# Minibinder variants against an Actinomycetota polyketide cyclase / dehydrase and lipid transport protein

Target sequence: MREISVSTTIDAPPALVWQVLTDTSAYGAWNPFMPVLAGELREGRRLEVRIVPPGSRGMTFRPTVTAAEEARELAWLGRLGLPGLFDGTHSFTLTPRTDGGTELTQREVFRGLLVPLGASMLRRTEAGFAAMNEALKHRAEGLAGRDGRVDATR

Starting binder: MLGKLSLKDLGEDALDLLLSKIKDDEARNFIIFFFDFYRESEENGTEDYDKLHKLAGVFVKYFDKKTDDDKDPAKYFARALYRLVERLRRR

Predicted structure:
Amino acid sequence: MREISVSTTIDAPPALVWQVLTDTSAYGAWNPFMPVLAGELREGRRLEVRIVPPGSRGMTFRPTVTAAEEARELAWLGRLGLPGLFDGTHSFTLTPRTDGGTELTQREVFRGLLVPLGASMLRRTEAGFAAMNEALKHRAEGLAGRDGRVDATR
Amino acid sequence: MLGKLSLKDLGEDALDLLLSKIKDDEARNFIIFFFDFYRESEENGTEDYDKLHKLAGVFVKYFDKKTDDDKDPAKYFARALYRLVERLRRR
Repeated sequence: MREISVSTTIDAPPALVWQVLTDTSAYGAWNPFMPVLAGELREGRRLEVRIVPPGSRGMTFRPTVTAAEEARELAWLGRLGLPGLFDGTHSFTLTPRTDGGTELTQREVFRGLLVPLGASMLRRTEAGFAAMNEALKHRAEGLAGRDGRVDATR
Repeated sequence: MLGKLSLKDLGEDALDLLLSKIKDDEARNFIIFFFDFYRESEENGTEDYDKLHKLAGVFVKYFDKKTDDDKDPAKYFARALYRLVERLRRR
């Protein structure tokens, strides 16, 4: 079993972070790591997910949603090939901060017979998580800035 | 084409051509995973043909279960790759 976990502090409330995370049709415009996330974000539904780690050609998976709790958690289970070969539980956890912001944790737990052979891919995937978290942070903080600047003349 | 391949002869363009002929995402992902593992090993001088043989074997077993069509491009490639790696391993 191997684990990747990247946490990022975002100066936006969890609801706004969730809005960015779940506005999946916009992913191609901002997300450097996960250009495609398509399908219904509801437990039991199958998604299409394309992941392009830095320095890699990228892969397309069809995982099953395991959690979709508004402003708290989005998670899915994917696999390479048969169950038990290379399984990944991918999750996004939003934890409210006392200052009104959010800690976003993107995590994946890898299990299976092929995991020991994937060290290079896991390192590149970790870099991808970091890049995605920073891009998500930038977009969510932009939205929070607009929300905080409501023009009284409008 | 696959019966004549050497692992050292597979450049980025050849890999792109192979992937262009394979539409199945799982097959494409296996191929990408295999060559990522091989290229890392080659660049570091740590090629492990026992591990490559194991990986190629998993690939063959997967496609044997997925389709009975022996001419399916991913299945055909998996079997050719397995035989190539087996020869290299036995040296």

Every structure and binding outcome described here is a computational prediction, not a measurement.

## D25S

Binder Asp25, in helix 2, rests against target Thr60 and forms a salt bridge with target Arg62. Swapping it for serine is predicted to destabilize the complex, so the starting design remains the incumbent. Ser25 hydrogen-bonds to Arg62, but that probably cannot replace the charge pairing and the Thr60 contact.

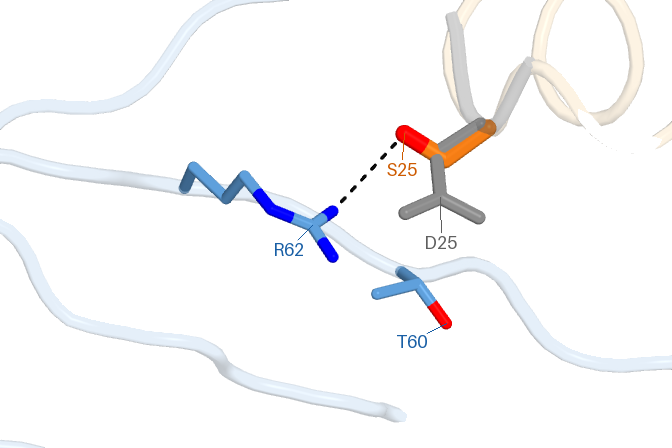
D25S beside target Thr60 and Arg62, with the old side chain gray, the new one orange and target residues blue. In every panel, a dashed line is a polar contact in that particular model; the text follows the consensus of the predictions, so the two can differ.

## E40D

Further along helix 2, binder Glu40 touches and hydrogen-bonds to target Ser120 and pairs with target Arg123. The shorter aspartate is predicted to be tolerated, with no clear gain, and is not kept. Asp40 still touches Ser120 but loses both polar links, while binder Asp36 loses target Met121. These contacts seem individually dispensable.

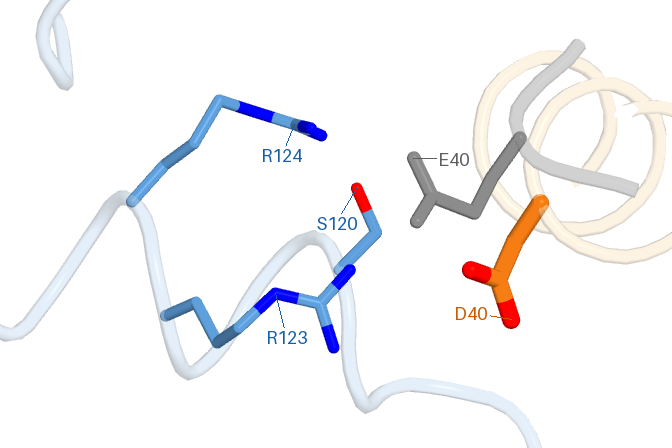
E40D with target Ser120, Arg123 and Arg124.

## E12Q and E40L

Binder Glu12, in helix 1, holds target Arg57 through a salt bridge and a backbone hydrogen bond; Glu40 engages target Ser120 and Arg123. Replacing both acids gives a predicted loss, and the incumbent stays. Gln12 only grazes Arg57, and Leu40 merely leans on Ser120. Since E40D gave up the Arg123 bridge harmlessly, position 12 is the likelier cause, though neither swap is isolated.

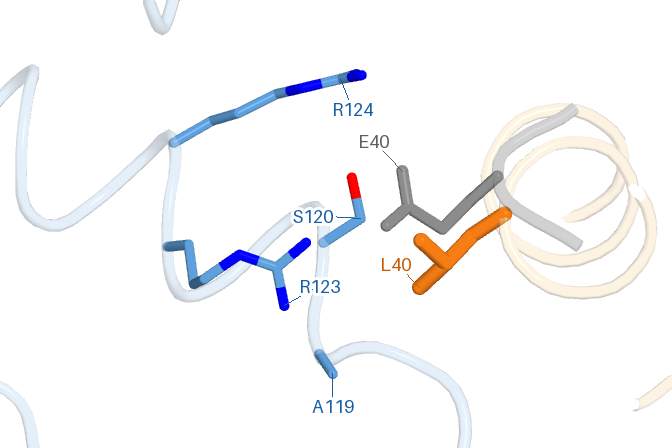
E40L with target Ala119, Ser120, Arg123 and Arg124.

## F30L

Binder Phe30, in helix 2, lies against Gly81 in a target loop. Leucine leaves predicted binding about level and is not adopted. Leu30 keeps that contact, suggesting that an aromatic ring is unnecessary here, although binder Asp36 slips off target Met121.

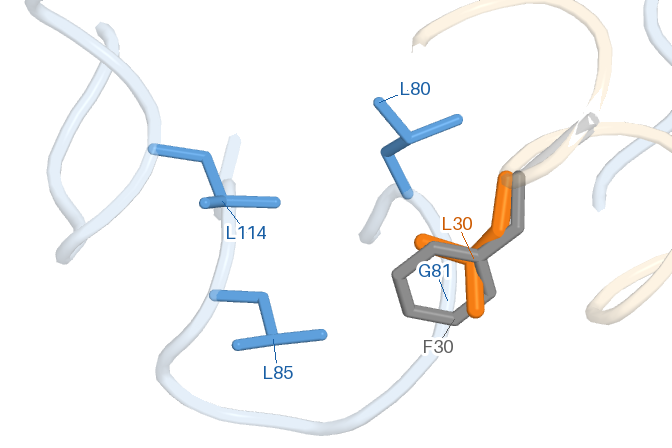
F30L with target Leu80, Gly81, Leu85 and Leu114.

## E12P and D16W

Binder Glu12 and Asp16, a turn apart in helix 1, both form salt bridges with target Arg57. This variant is predicted to diminish binding and is dropped. Pro12 retains the backbone hydrogen bond and Trp16 lies against the arginine, but binder Leu15 loses touch with it. Removing both negative charges is a plausible cause, as is proline disturbing the helix.

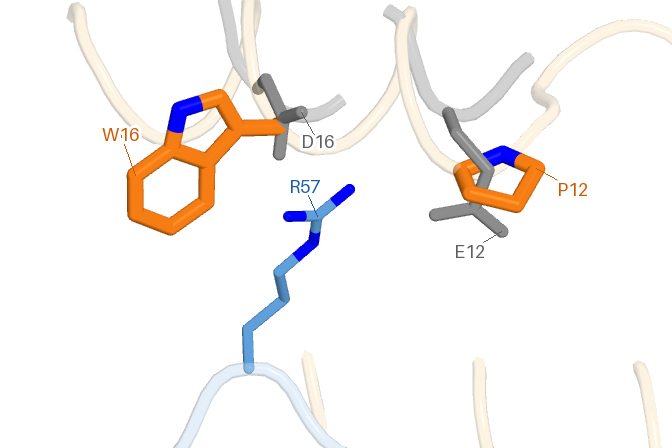
E12P and D16W around target Arg57.

## K54F

Binder Lys54, in helix 3, has no lasting contact with the target. Phenylalanine here is predicted to stabilize the complex, and the variant becomes the incumbent. Phe54 only brushes target Leu114, too little to explain the result fully. A nonpolar ring may suit the edge of this leucine-rich surface better than a charged chain.

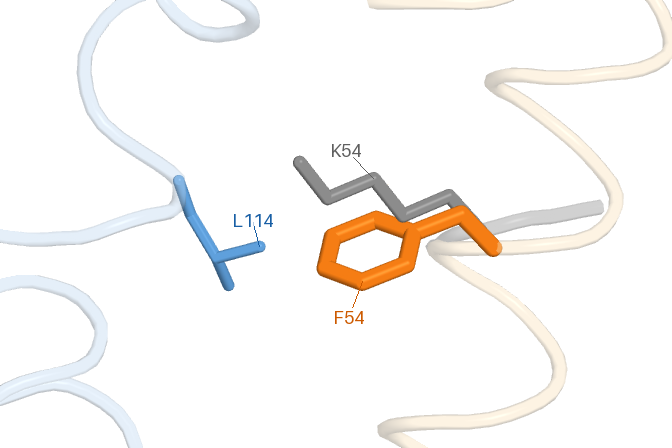
K54F near target Leu114.

## F33D

From helix 2, binder Phe33 nestles among target Leu80, Phe86, Leu114, Leu117 and Gly118. The swap to aspartate is predicted to be severely damaging and is discarded. No reliable bound arrangement emerges, probably because a small, charged side chain can neither fill this hydrophobic pocket nor readily shed its water to enter it.

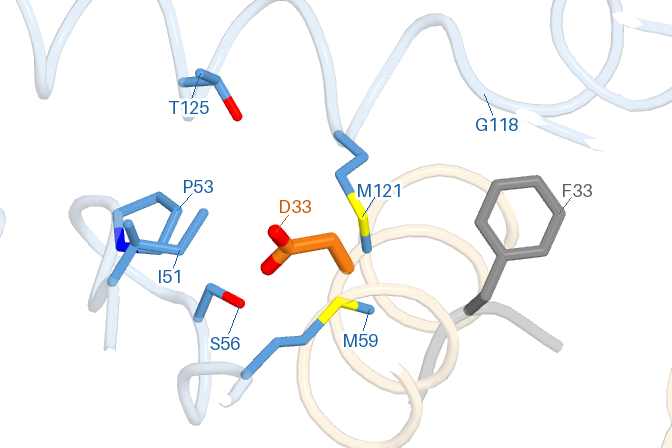
F33D laid onto the earlier design's pose, with target residues including Met59, Gly118 and Met121.

## F30L and I32Y

In the incumbent's helix 2, Phe30 contacts target Leu80 and Gly81, and Ile32 contacts target Arg57 and Met59. Together the swaps are predicted to destabilize the complex, so neither is kept. Both new side chains retain those partners, but binder Glu12 loses its backbone hydrogen bond to Arg57. F30L alone was neutral in the starting design, which points tentatively to the bulkier tyrosine.

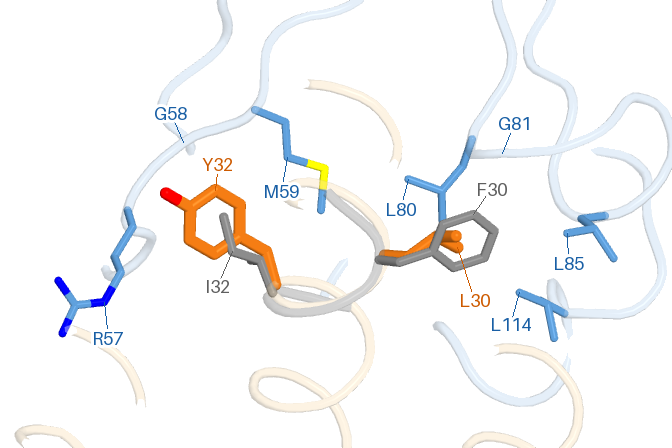
I32Y and F30L with target residues including Arg57, Met59, Leu80 and Gly81.

## F37Y and L88A

Binder Phe37, in helix 2, touches target Leu117, while binder Leu88, in helix 4, has no steady partner on the target. The result is neither a predicted gain nor a loss, and the incumbent stands. Tyr37 preserves the Leu117 contact and Ala88 stays off the interface, so there appears to be room for the added hydroxyl.

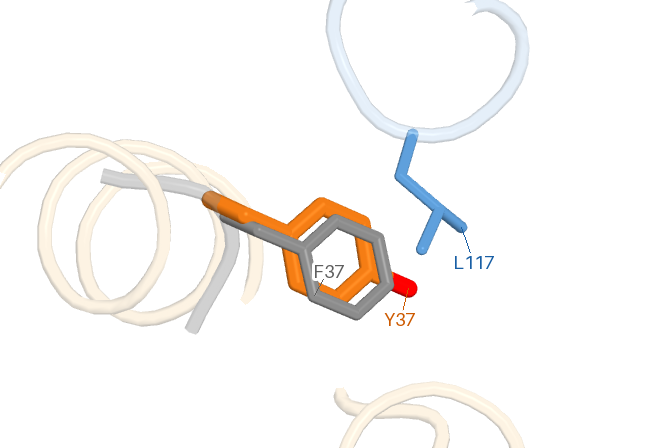
F37Y against target Leu117.

## F30L and I32M

This variant again replaces binder Phe30, beside target Leu80 and Gly81, and binder Ile32, beside target Arg57 and Met59. It is predicted to diminish binding and is set aside. The old contacts persist, Met32 also reaches target Gly58, and binder Glu26 gains a salt bridge with target Arg79, so contacts do not explain the loss. Isoleucine's compact, branched shape may fit better than either methionine or tyrosine.

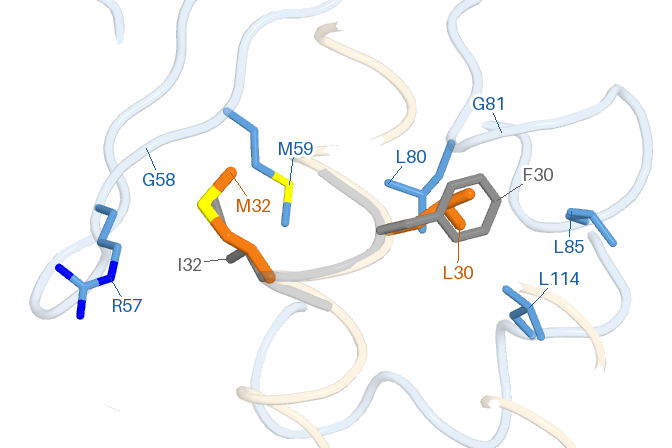
I32M and F30L with target residues including Arg57, Gly58, Met59, Leu80 and Gly81.

## D36L and Y62N

In the incumbent, helix 2's Asp36 touches target Met121, hydrogen-bonds to its backbone and to Ser120, and pairs with Arg124. Binder Tyr62, in helix 3, covers target Gly81 and Leu82. Changing both brings a large predicted loss, and the variant is rejected.

Leu36 keeps only the nonpolar Met121 contact, and Asn62 hardly reaches Gly81. Binder Phe33 also shifts from target Leu114, Leu117 and Gly118 toward Met59 and Phe61. Losing either the polar network or the ring could be responsible.

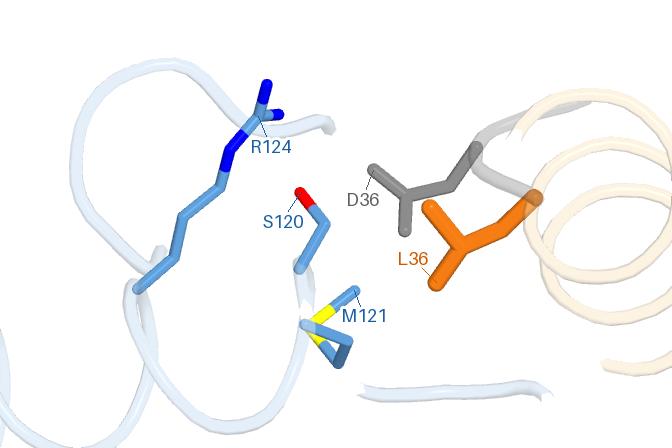
D36L with target Ser120, Met121 and Arg124.

## D25E and F37W

Binder Asp25 meets target Thr60 and Arg62, and binder Phe37 meets target Leu117. Enlarging both is predicted to destabilize the complex greatly, leaving the incumbent in place. Glu25 keeps its partners but approaches the like-charged target Glu48. Trp37 still touches Leu117, while neighboring binder Asp36 loses its links to target Ser120 and Arg124. Repulsion, crowding or both may be at work.

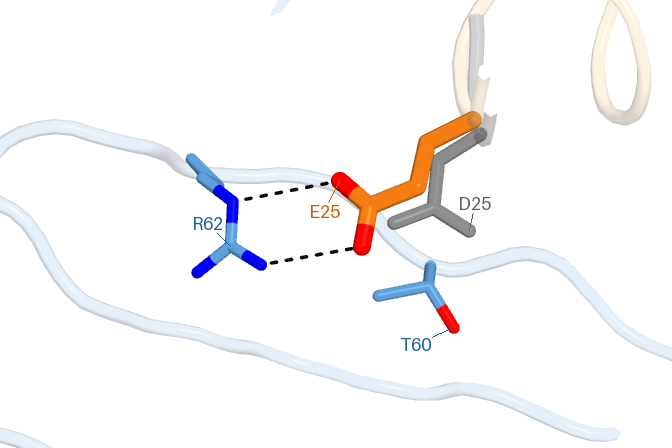
D25E with target Thr60 and Arg62.

## F33K

Lysine replaces binder Phe33, the ring enclosed by target Leu80, Phe86, Leu114, Leu117 and Gly118. Predicted binding diminishes sharply, and the swap is discarded. As with aspartate, the binder finds no convincing placement, suggesting that the pocket disfavors charge of either sign.

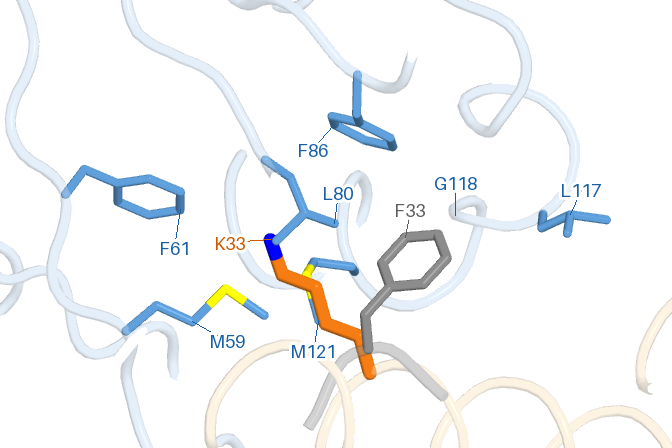
F33K laid onto the earlier design's pose, with target residues including Leu80, Phe86, Leu117 and Gly118.

## N29D and F37Y

Binder Asn29, in helix 2, lies against target Met59 and hydrogen-bonds to the backbone of Thr60; binder Phe37 touches target Leu117. The pair of swaps is predicted to be highly damaging and is not carried forward.

Those contacts survive, and Asp29 also touches target Leu80. Because F37Y was tolerated alongside L88A, suspicion falls on N29D. Burying a charge between methionine and leucine may be costly even with a hydrogen bond in place.

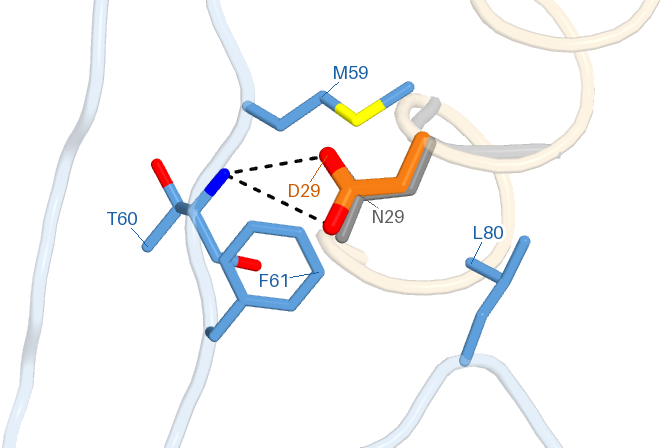
N29D with target Met59, Thr60, Phe61 and Leu80.

## L18M and R39F

Binder Leu18, in helix 1, makes no steady target contact, and binder Arg39, in helix 2, sits near the like-charged target Arg57. This variant is predicted to boost binding and takes over as the incumbent, retaining K54F.

Neither new side chain holds a lasting target contact. Binder Asp36 gains packing against target Ser120, while binder Glu12 loses its backbone hydrogen bond to Arg57. Relief of the repulsion between arginines is a reasonable explanation, but L18M could also contribute.

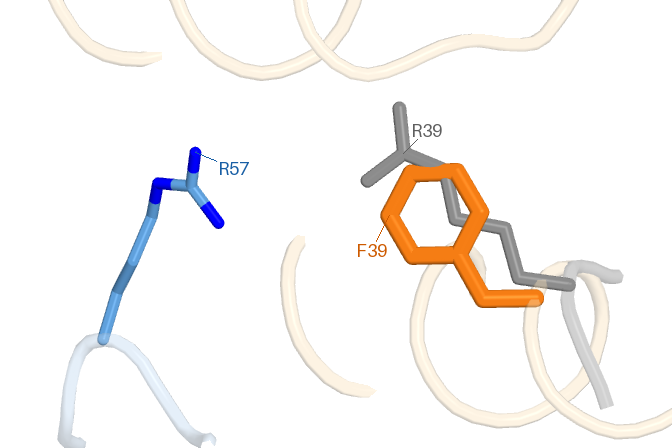
R39F near target Arg57.

## L55W

In helix 3, binder Leu55 fits against target Leu114 and Leu117. Tryptophan produces a large predicted loss and is not kept. Trp55 touches the same leucines, but binder Phe33 loses them and moves toward target Met59 and Met121. The larger ring appears to push Phe33 out of its usual seat.

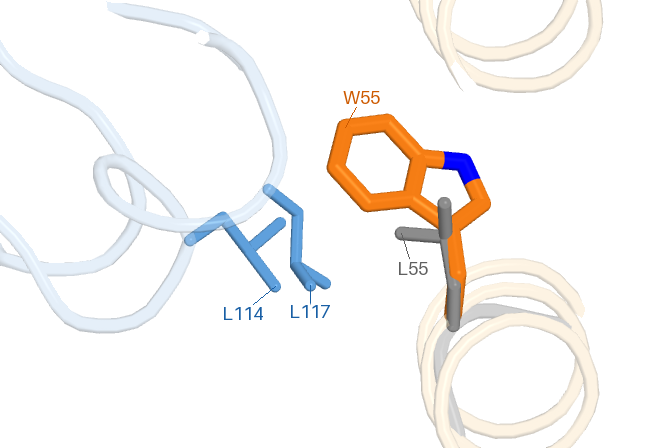
L55W against target Leu114 and Leu117.

## H53K and Y62F

Both swaps fall in binder helix 3, where His53 has no steady target contact and Tyr62 covers target Gly81 and Leu82. The combination is predicted to be tolerated without improvement, so the incumbent is unchanged. Lys53 also stays clear of the target, and Phe62 keeps tyrosine's contacts, suggesting that the hydroxyl matters little.

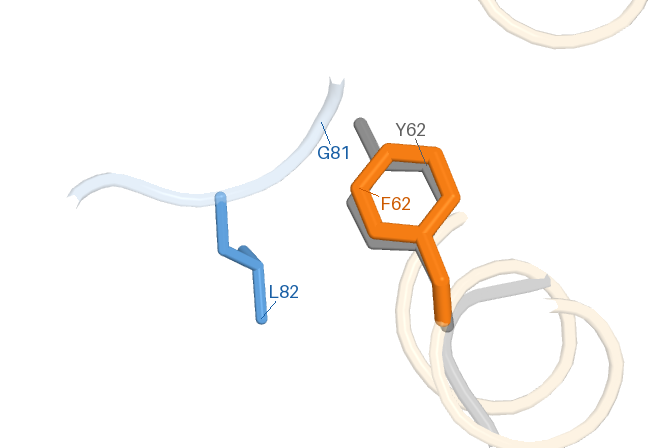
Y62F with target Gly81 and Leu82.

## The resulting design

The best design carries L18M, R39F and K54F. It is predicted to be far more advantageous for binding than the start, with a confidently modelled interface in which binder Phe54 rests against target Leu113.

Final sequence: MLGKLSLKDLGEDALDLMLSKIKDDEARNFIIFFFDFYFESEENGTEDYDKLHFLAGVFVKYFDKKTDDDKDPAKYFARALYRLVERLRRR

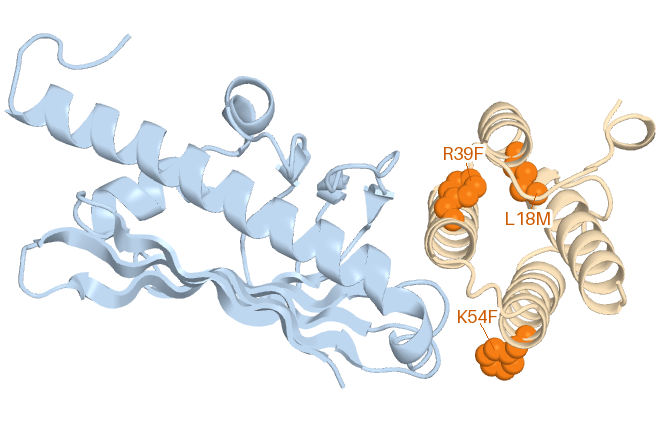
The final complex, with the target pale blue, the binder pale orange and side chains that differ from the start shown as orange spheres.

## What the target wants

The predictions favor a hydrophobic center built on binder Phe33, seated among target Leu80, Phe86, Leu114, Leu117 and Gly118. They favor leucine over tryptophan at binder position 55 and phenylalanine over lysine at 54. Paired swaps suggest keeping isoleucine at 32 and neutral asparagine at 29, beside target Met59. Either phenylalanine or tyrosine appears to suit 37 and 62, and position 30 accepts leucine.

Around that center, the predictions favor binder acids facing target arginines: Glu12 and Asp16 at Arg57, Asp25 at Arg62, and Asp36 at Arg124. Only the preference at 25 rests on a single swap, and the bridge from binder Glu40 to target Arg123 seems optional. The features to avoid are charge in the hydrophobic center, bulk that displaces Phe33 and, more tentatively, like charges near target Arg57 or Glu48.